Mutating a minibinder against a bacterial zinc ribbon protein

The target was a bacterial C4-type zinc ribbon domain-containing protein.

Target sequence: MNTTLETLINLQHVDRVILEIQQKIDQCPLIIQQLDKRLQESEDRIQEIEHSLENQEKARRSKEMDVESNLEKIKKYQGQLLQVKTNKEYTALLNEIKTLKNKNSLTEDDIIELMEGIERTKNALSDAQEDLAQQRARTEQEKQAQEAERQRLEQELHTEHAQRETLAAQVDPSVYNEYAKLFKLRNGLAVVSVEKDGVCRGCFVALTPQMFAEVRGGDFIHRCPTCFRFLYWSQDEDQSGDSDDDHS

Starting binder sequence: SNLEEENARILEDGKELIGLQLDFFLRQLQARGEPITPEGLQQVFNNIVASFANMLKDKGVPKERAKELIEKFIPIVIIFIIEFVKKNG

Computed backbone of the complex, before any changes:
């Protein structure tokens, strides 16, 4: 096999590993962003429950003030009962007191319903706060794991770049430039085998019998006439001399 | 739109492909001591267009859209070949 072609095969392997490592590194901040978003959503829900509880407490206090106000009116009218001189005045005050007592009875029923709702909301808030605390602990653990993985991957990336520099230095600069452009244009696959069926493993288009014979000869670097990838003859399939049996 | 941006990026990749194939063509001619000929230019044109069509297939571009992109690409290839001949002829 041509020495330059062998180096390009090795360089492509390293370049593909670099791409894979980089993709994993790029995923770390996206995962952390999703974890933070979910945590924020849970915090926002707790704030909504807190605001609901605040409104329920305000409504209960308002109704308690109404009851207190009516009780003061009842006391005032009860004091006035001692001062009235006619049966009509006495009966009118008793009816006013009855109306206020009935109004308070209804308002006190409303207060009981609010107190039950407030208790349910307090329990829901307590449960949500416990769940949030557990979620925060799990999120922190997952973030630490992502940071450790990112650091491990960056260390691996540094090692692969060093190996890449060594391999790239062994390639003629014009050939290297063609490889690098093609690697980008062909989604990380610039160097491919031709198997005994005469098919380019990059684009899966059959080579002419003449081109296939030239690639099998191995004396020169050949390019696929369709996809322009660098071609090498795969010797892994055959060490016994079967290459003379491969026509067309 | 998203599609128009994608098409523009694909055409830019096509321009890279033209440059790559014309540079290789010139180096082959120089290595063999051969002149630029109309027959050679027609062959490199055909190869560039075929290579772009194959790139569209790799990207999963539907046939109708691929046909439109190839039609847009052909005038670009012609311009690059004219400039290539002016520089190297």
């Amino acid at each position: 096999m041509n020495t330059t072609l062998e180096t390009l095969i090795n360089l492509q392997h390293v370049d593909r590993v670099i791409l894979e490592i980089q993709q994993k590194i790029d995923q770390c901040p996206l995962i952390i962003q999703q974890l933070d978003k979910r945590l924020q959503e849970s915090e926002d829900r707790i704030q909504e429950i807190e605001h609901s509880l605040e409104n329920q407490e305000k409504a209960r206090r308002s109704k308690e003030m109404d009851v207190e106000s009516n009780l003061e009116k009842i006391k005032k009218y009860q004091g006035q009962l001692l001062q009235v001189k006619t049966n009509k005045e006495y009966t009118a005050l008793l009816n006013e007191i009855k109306t206020l007592k009935n109004k308070n009875s209804l308002t006190e029923d409303d207060i009981i319903e609010l107190m039950e709702g407030i208790e349910r909301t307090k329990n829901a808030l307590s449960d949500a706060q416990e769940d949030l605390a557990q979620q925060r602990a799990r999120t922190e653990q997952e973030k630490q794991a992502q940071e450790a993985e990112r650091q491990r991957l960056e260390q691996e990336l540094h090692t692969e770049h060093a190996q890449r520099e060594t391999l790239a230095a062994q390639v003629d600069p014009s050939v290297y430039n063609e490889y690098a452009k093609l690697f980008k244009l062909r989604n990380g696959l610039a160097v491919v085998s031709v198997e005994k069926d005469g098919v380019c493993r990059g684009c899966f288009v059959a080579l002419t019998p003449q081109m296939f014979a030239e690639v099998r000869g191995g004396d020169f670097i050949h390019r696929c006439p369709t996809c322009f990838r660098f071609l090498y003859w795969s010797q892994d399939e055959d060490q016994s001399g079967d290459s003379d049996d491969d026509h067309s | 739109s998203n599609l128009e941006e994608e098409n523009a990026r694909i055409l830019e990749d096509g321009k890279e492909l033209i440059g790559l194939q014309l540079d290789f063509f010139l180096r082959q001619l120089q290595a063999r001591g051969e002149p630029i000929t109309p027959e050679g230019l027609q062959q490199v044109f055909n190869n560039i267009v075929a290579s772009f069509a194959n790139m569209l297939k790799d990207k999963g571009v539907p046939k109708e859209r691929a046909k439109e992109l190839i039609e847009k690409f052909i005038p670009i290839v012609i311009i690059f070949i004219i400039e290539f001949v002016k520089k190297n002829g």

All structures and effects on binding described here were computed, and none has been tested by experiment.

Design 1. The first mutation was E16F, in helix 1 of the binder, where the glutamate lay against target L185. Compared with the starting design, the predicted effect was negative. The variant could not be placed reliably on the target, so its contacts were unknown. A ring beside a leucine can look attractive, but this position also lies near target K181, and a flexible acid may have suited those mixed surroundings better.

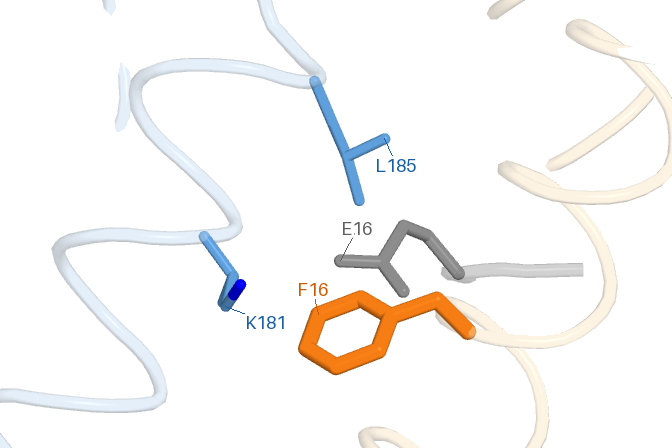
E16F is shown with target K181 and L185; in the close-ups, the old side chain is gray, the new one orange and the target's residues blue. Dashes in these pictures mark polar contacts in a single prediction; the discussion ignores those that don't recur across predictions.

Design 2. F24L+N54D changed two helices of the starting binder. In helix 1, F24 rested on target R223 and F228, while in helix 2, N54 hydrogen-bonded to target R186 and touched T226. The pair was predicted to impair binding severely, and no trustworthy model of the complex emerged. Leucine removed an aromatic face, and aspartate replaced a neutral amide with a charge. Either could have been costly, and this design did not separate them.

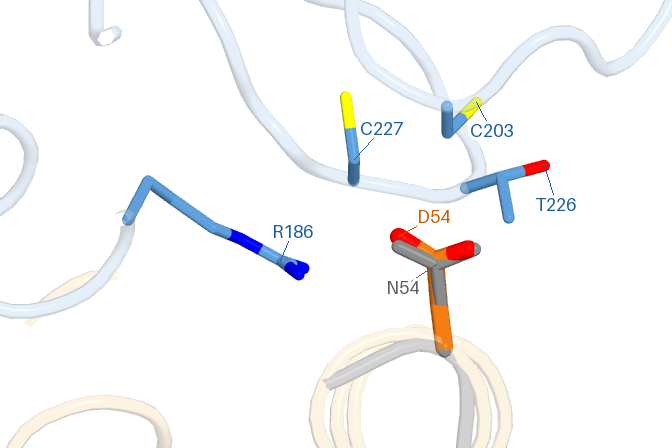
N54D is shown with target R186, C203, T226 and C227, with the variant laid onto the earlier design's pose.

Design 3. N54F, again in the starting binder, replaced the asparagine that met target R186 and T226. This mutation was predicted to be deleterious. The binder's position on the target became uncertain. Phenylalanine cannot make the side-chain hydrogen bond to R186, and it was probably too bulky for the space beside the target's loops.

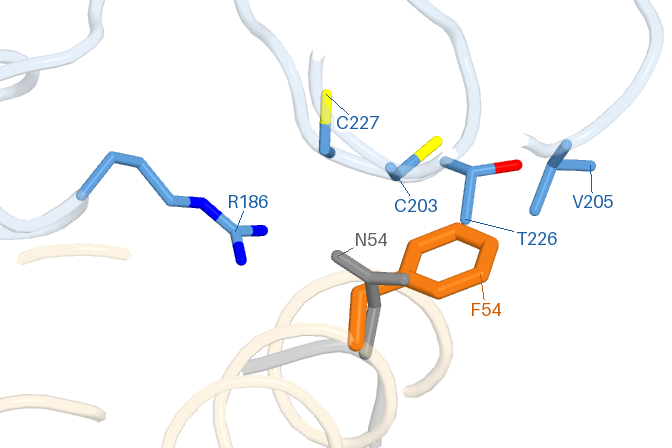
N54F is shown with target R186, C203, V205, T226 and C227, with the variant laid onto the earlier design's pose.

Design 4. N54S put a serine in place of that same asparagine, with its hydrogen bond to target R186 and its contact with T226. The predicted effect was positive, and this became the best design so far. The serine still hydrogen-bonded to R186 and now lay against target C227. A likely explanation was that the short hydroxyl side chain supplied the polar interaction while taking up less room.

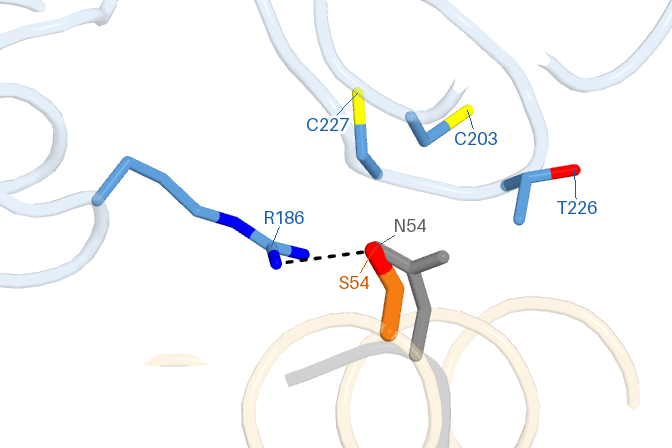
N54S is shown with target R186, C203, T226 and C227.

Design 5. E16F+F24Y was built on the binder carrying N54S. There, E16 touched target K181 and L185, and F24 touched target R223 and F228. The predicted effect was strongly negative, with no dependable placement of the binder. E16F had already been unfavorable alone. The larger loss here hinted that the tyrosine hydroxyl added a cost, but F24Y was never tried by itself, and the background had also changed.

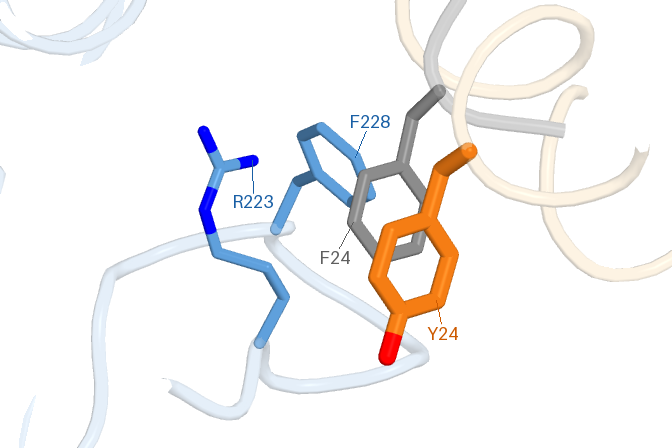
F24Y is shown with target R223 and F228.

Design 6. D58E lengthened an acidic side chain in binder helix 2, where the aspartate formed salt bridges with target R186 and R229. It was predicted to improve binding and joined N54S in the best design so far. The glutamate kept both salt bridges. Since the partners were unchanged, the gain may have come from the extra methylene, which would let the carboxylate reach the two arginines with less strain.

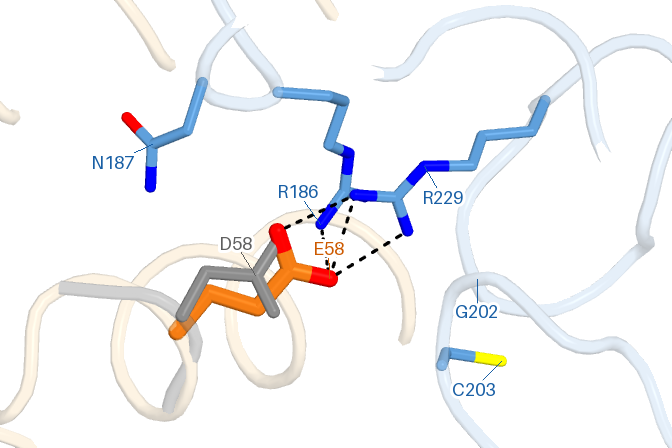
D58E is shown with target R186, N187, G202, C203 and R229.

Design 7. R27K exchanged one base for another in binder helix 1. The arginine formed a salt bridge with target E178, but also sat close to the like charge of target R223. The mutation was predicted to be neutral and was not kept. Lysine preserved the salt bridge and added a hydrogen bond to target S174. Apparently either positive side chain could serve E178, and the extra bond brought no net advantage.

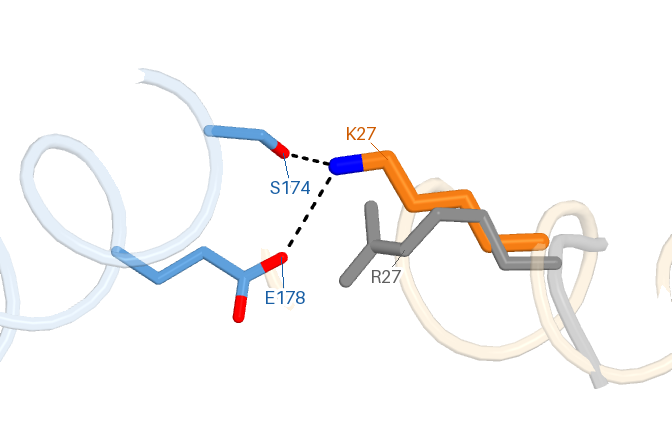
R27K is shown with target S174 and E178.

Design 8. Next came F24W+M55L. Binder F24 lay on target R223 and F228, whereas M55, in helix 2, only grazed target L185 and R186. Together the mutations were predicted to be beneficial, and both entered the best design so far, alongside N54S and D58E. The tryptophan kept the old contacts and extended to target I221, while the leucine remained at the margin of the interface. The broader ring offered one explanation, and better packing within the binder around leucine offered another. This design alone could not distinguish them.

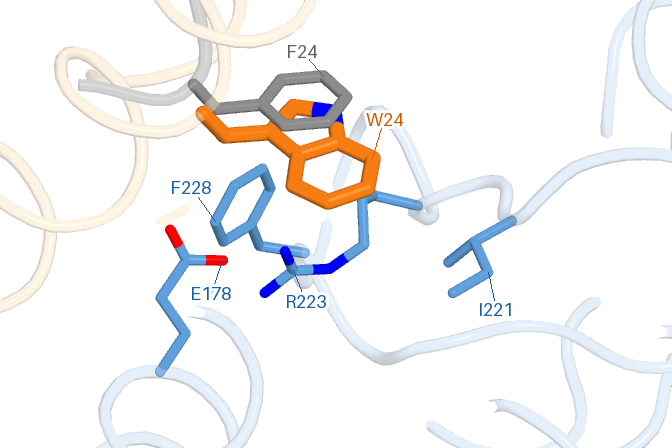
F24W is shown with target E178, I221, R223 and F228.

Design 9. L17F enlarged a hydrophobic residue of binder helix 1 that rested on target L185. It was predicted to impair binding, so the leucine stayed. The phenylalanine touched both L185 and R186, and binder S51 gained a hydrogen bond to the backbone of target T226. However, S51 lost a hydrogen bond to R186, and binder E16 lost a salt bridge it had been making with target K181. The ring may have crowded R186 and shifted the neighboring polar interactions.

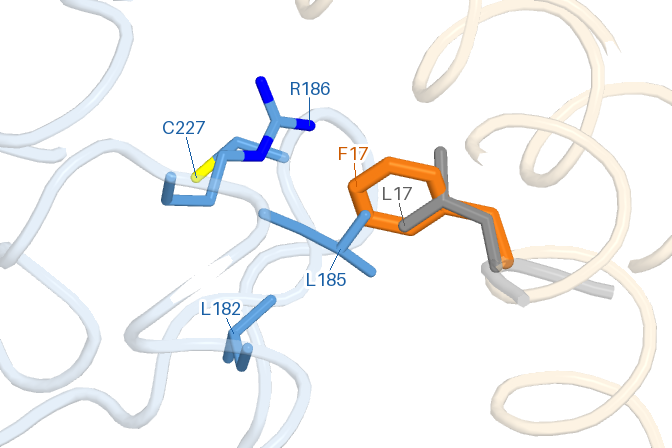
L17F is shown with target L182, L185, R186 and C227.

Design 10. W24F reversed one half of design 8, removing the tryptophan that touched target I221, R223 and F228 while leaving binder L55 in place. The predicted effect was negligible, and W24 was retained. Phenylalanine contacted R223 and F228 but no longer reached I221. That extra contact therefore seemed to matter little. The comparison suggested that M55L had contributed to the earlier gain, although its slight contact with the target did not explain how.

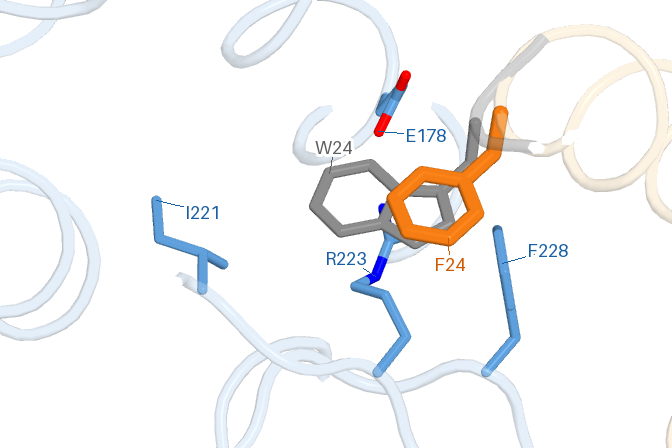
W24F is shown with target E178, I221, R223 and F228.

Design 11. R27K was tried again, now with W24 and L55 in the binder, where the arginine still paired with target E178. Predicted binding was essentially unchanged, and the arginine stayed. As before, lysine made the salt bridge and a hydrogen bond to target S174. The two bases thus appeared interchangeable in both backgrounds.

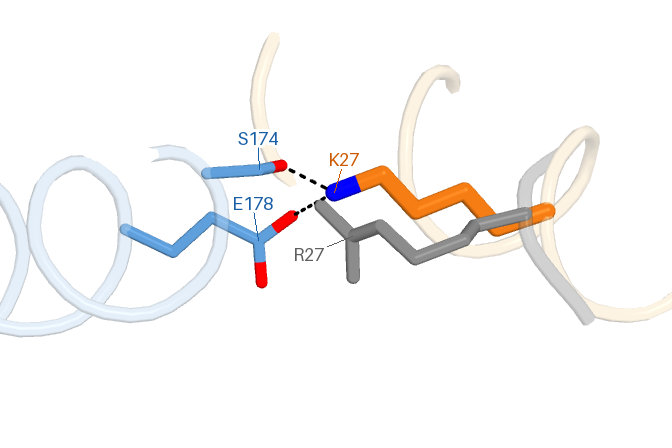
R27K is shown with target S174 and E178.

Design 12. W24H+A50M altered the binder tryptophan lying on target I221, R223 and F228, together with a helix 2 alanine that only brushed target T226. The combination was predicted to be neutral and was not carried forward. Histidine kept only the contact with F228, and methionine did little more at T226 than alanine had. Elsewhere, binder R27 came against target S174, and the salt bridge from binder E16 to target K181 disappeared. A smaller ring on F228 may have been sufficient, unless the methionine offset a loss.

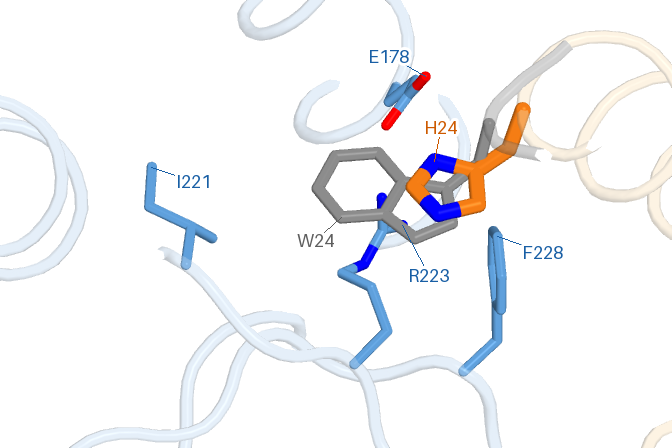
W24H is shown with target E178, I221, R223 and F228.

Design 13. In N47Q+K63P, the binder's helix 2 asparagine had only a glancing contact with target P225 and T226, and its helix 3 lysine had no persistent contact with the target. The predicted effect was again neutral, and neither mutation was kept. Glutamine stayed peripheral, and proline made no lasting contact either, which probably explained the indifference. The salt bridge between binder E16 and target K181 was lost once more without a net penalty, suggesting that it was dispensable.

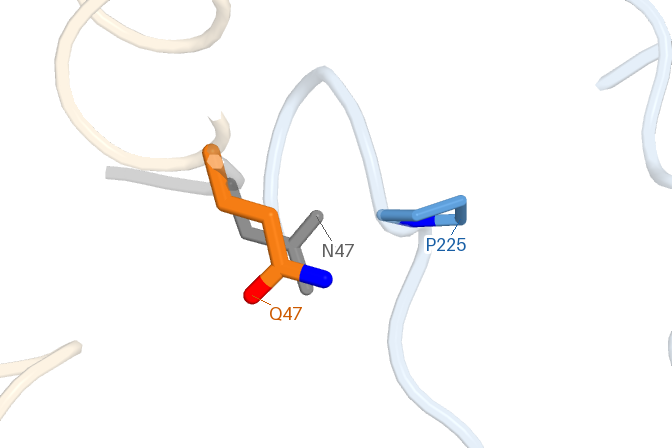
N47Q is shown with target P225.

Design 14. R27N+L55F replaced the binder arginine paired with target E178 and the leucine that skimmed target L185 and R186. These mutations were predicted to be deleterious, and the best design so far stood. Asparagine made no stable contact with the target. Phenylalanine settled against L185, and binder S51 gained a hydrogen bond to the backbone of target T226. Losing the salt bridge was a plausible cause, since lysine had preserved it at no cost, but crowding by the new ring could also have contributed.

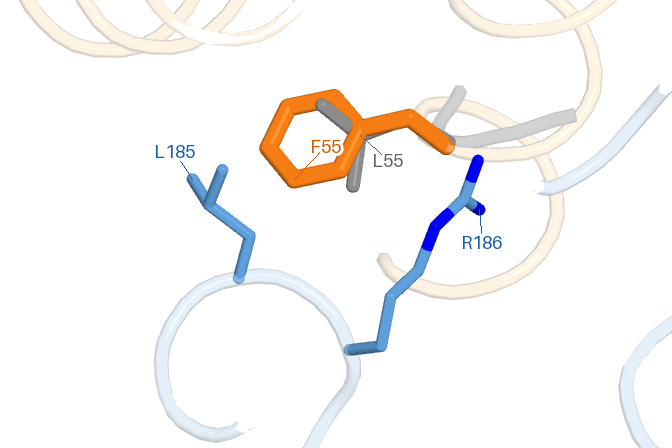
L55F is shown with target L185 and R186.

Design 15. Q21Y+S54F introduced a ring into each of the binder's first two helices. Q21 had rested on target F228, and S54 had hydrogen-bonded to target R186. The pair was predicted to impair binding greatly and was discarded. Tyrosine touched target P225 and F228 and hydrogen-bonded to the P225 backbone. Phenylalanine pressed against target R186, C203, T226 and C227, without the serine's hydrogen bond. Binder S51 gained a hydrogen bond to the T226 backbone, but its own backbone lost bonds to both R186 and T226. Binder E16 also left target L185, and binder D23 approached the like charge of target E178. The added bulk seemed to have displaced the binder. Design 3 cast suspicion on F54, although the tyrosine's share was unknown.

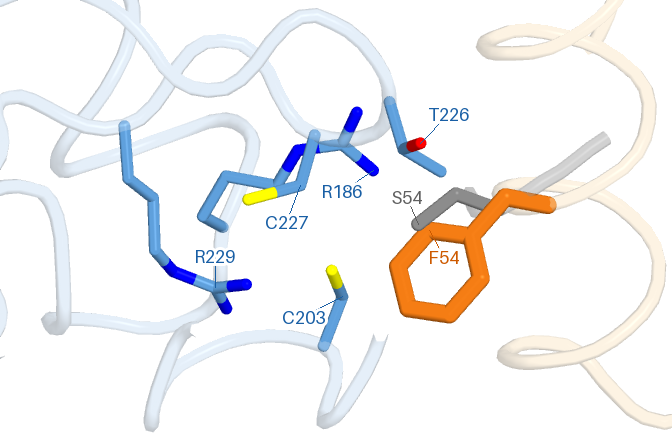
S54F is shown with target R186, C203, T226, C227 and R229.

The best design overall was design 8, carrying F24W+N54S+M55L+D58E. It was predicted to bind far better than the starting design, and its interface was modeled with confidence.

Final binder sequence: SNLEEENARILEDGKELIGLQLDWFLRQLQARGEPITPEGLQQVFNNIVASFASLLKEKGVPKERAKELIEKFIPIVIIFIIEFVKKNG

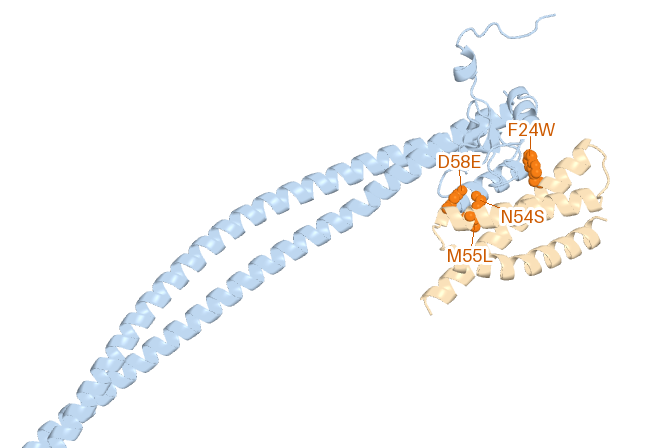
The whole final complex is shown with the target in pale blue, the binder in pale orange and the side chains that differ from the start as orange spheres.

For this target, the predictions favored a binder with two complementary helices. Helix 1 carried most of the packing: binder D13, E16 and L17 lay on target L185, L20 on target E178, K181 and F228, and Q21 and W24 on target F228. At binder position 24, tryptophan and phenylalanine served about equally, and histidine was tolerated in a double mutant. Position 27 took either arginine or lysine to pair with target E178.

Helix 2 carried the polar network around target R186. Binder S51 hydrogen-bonded to that arginine and to the T226 backbone. The predictions favored a small polar serine at 54 and a glutamate at 58, long enough to engage target R186 and R229 comfortably, with leucine at the marginal position 55.

The predictions argued against phenylalanine at binder positions 16, 17 and 54. Less certainly, because these came only in pairs, they argued against leucine or tyrosine at 24, aspartate at 54, tyrosine at 21, phenylalanine at 55 and loss of the positive charge at 27. Overall, they favored modest adjustments that preserved the hydrogen bonds and salt bridges to R186 over bulky side chains that simply touched more of the target.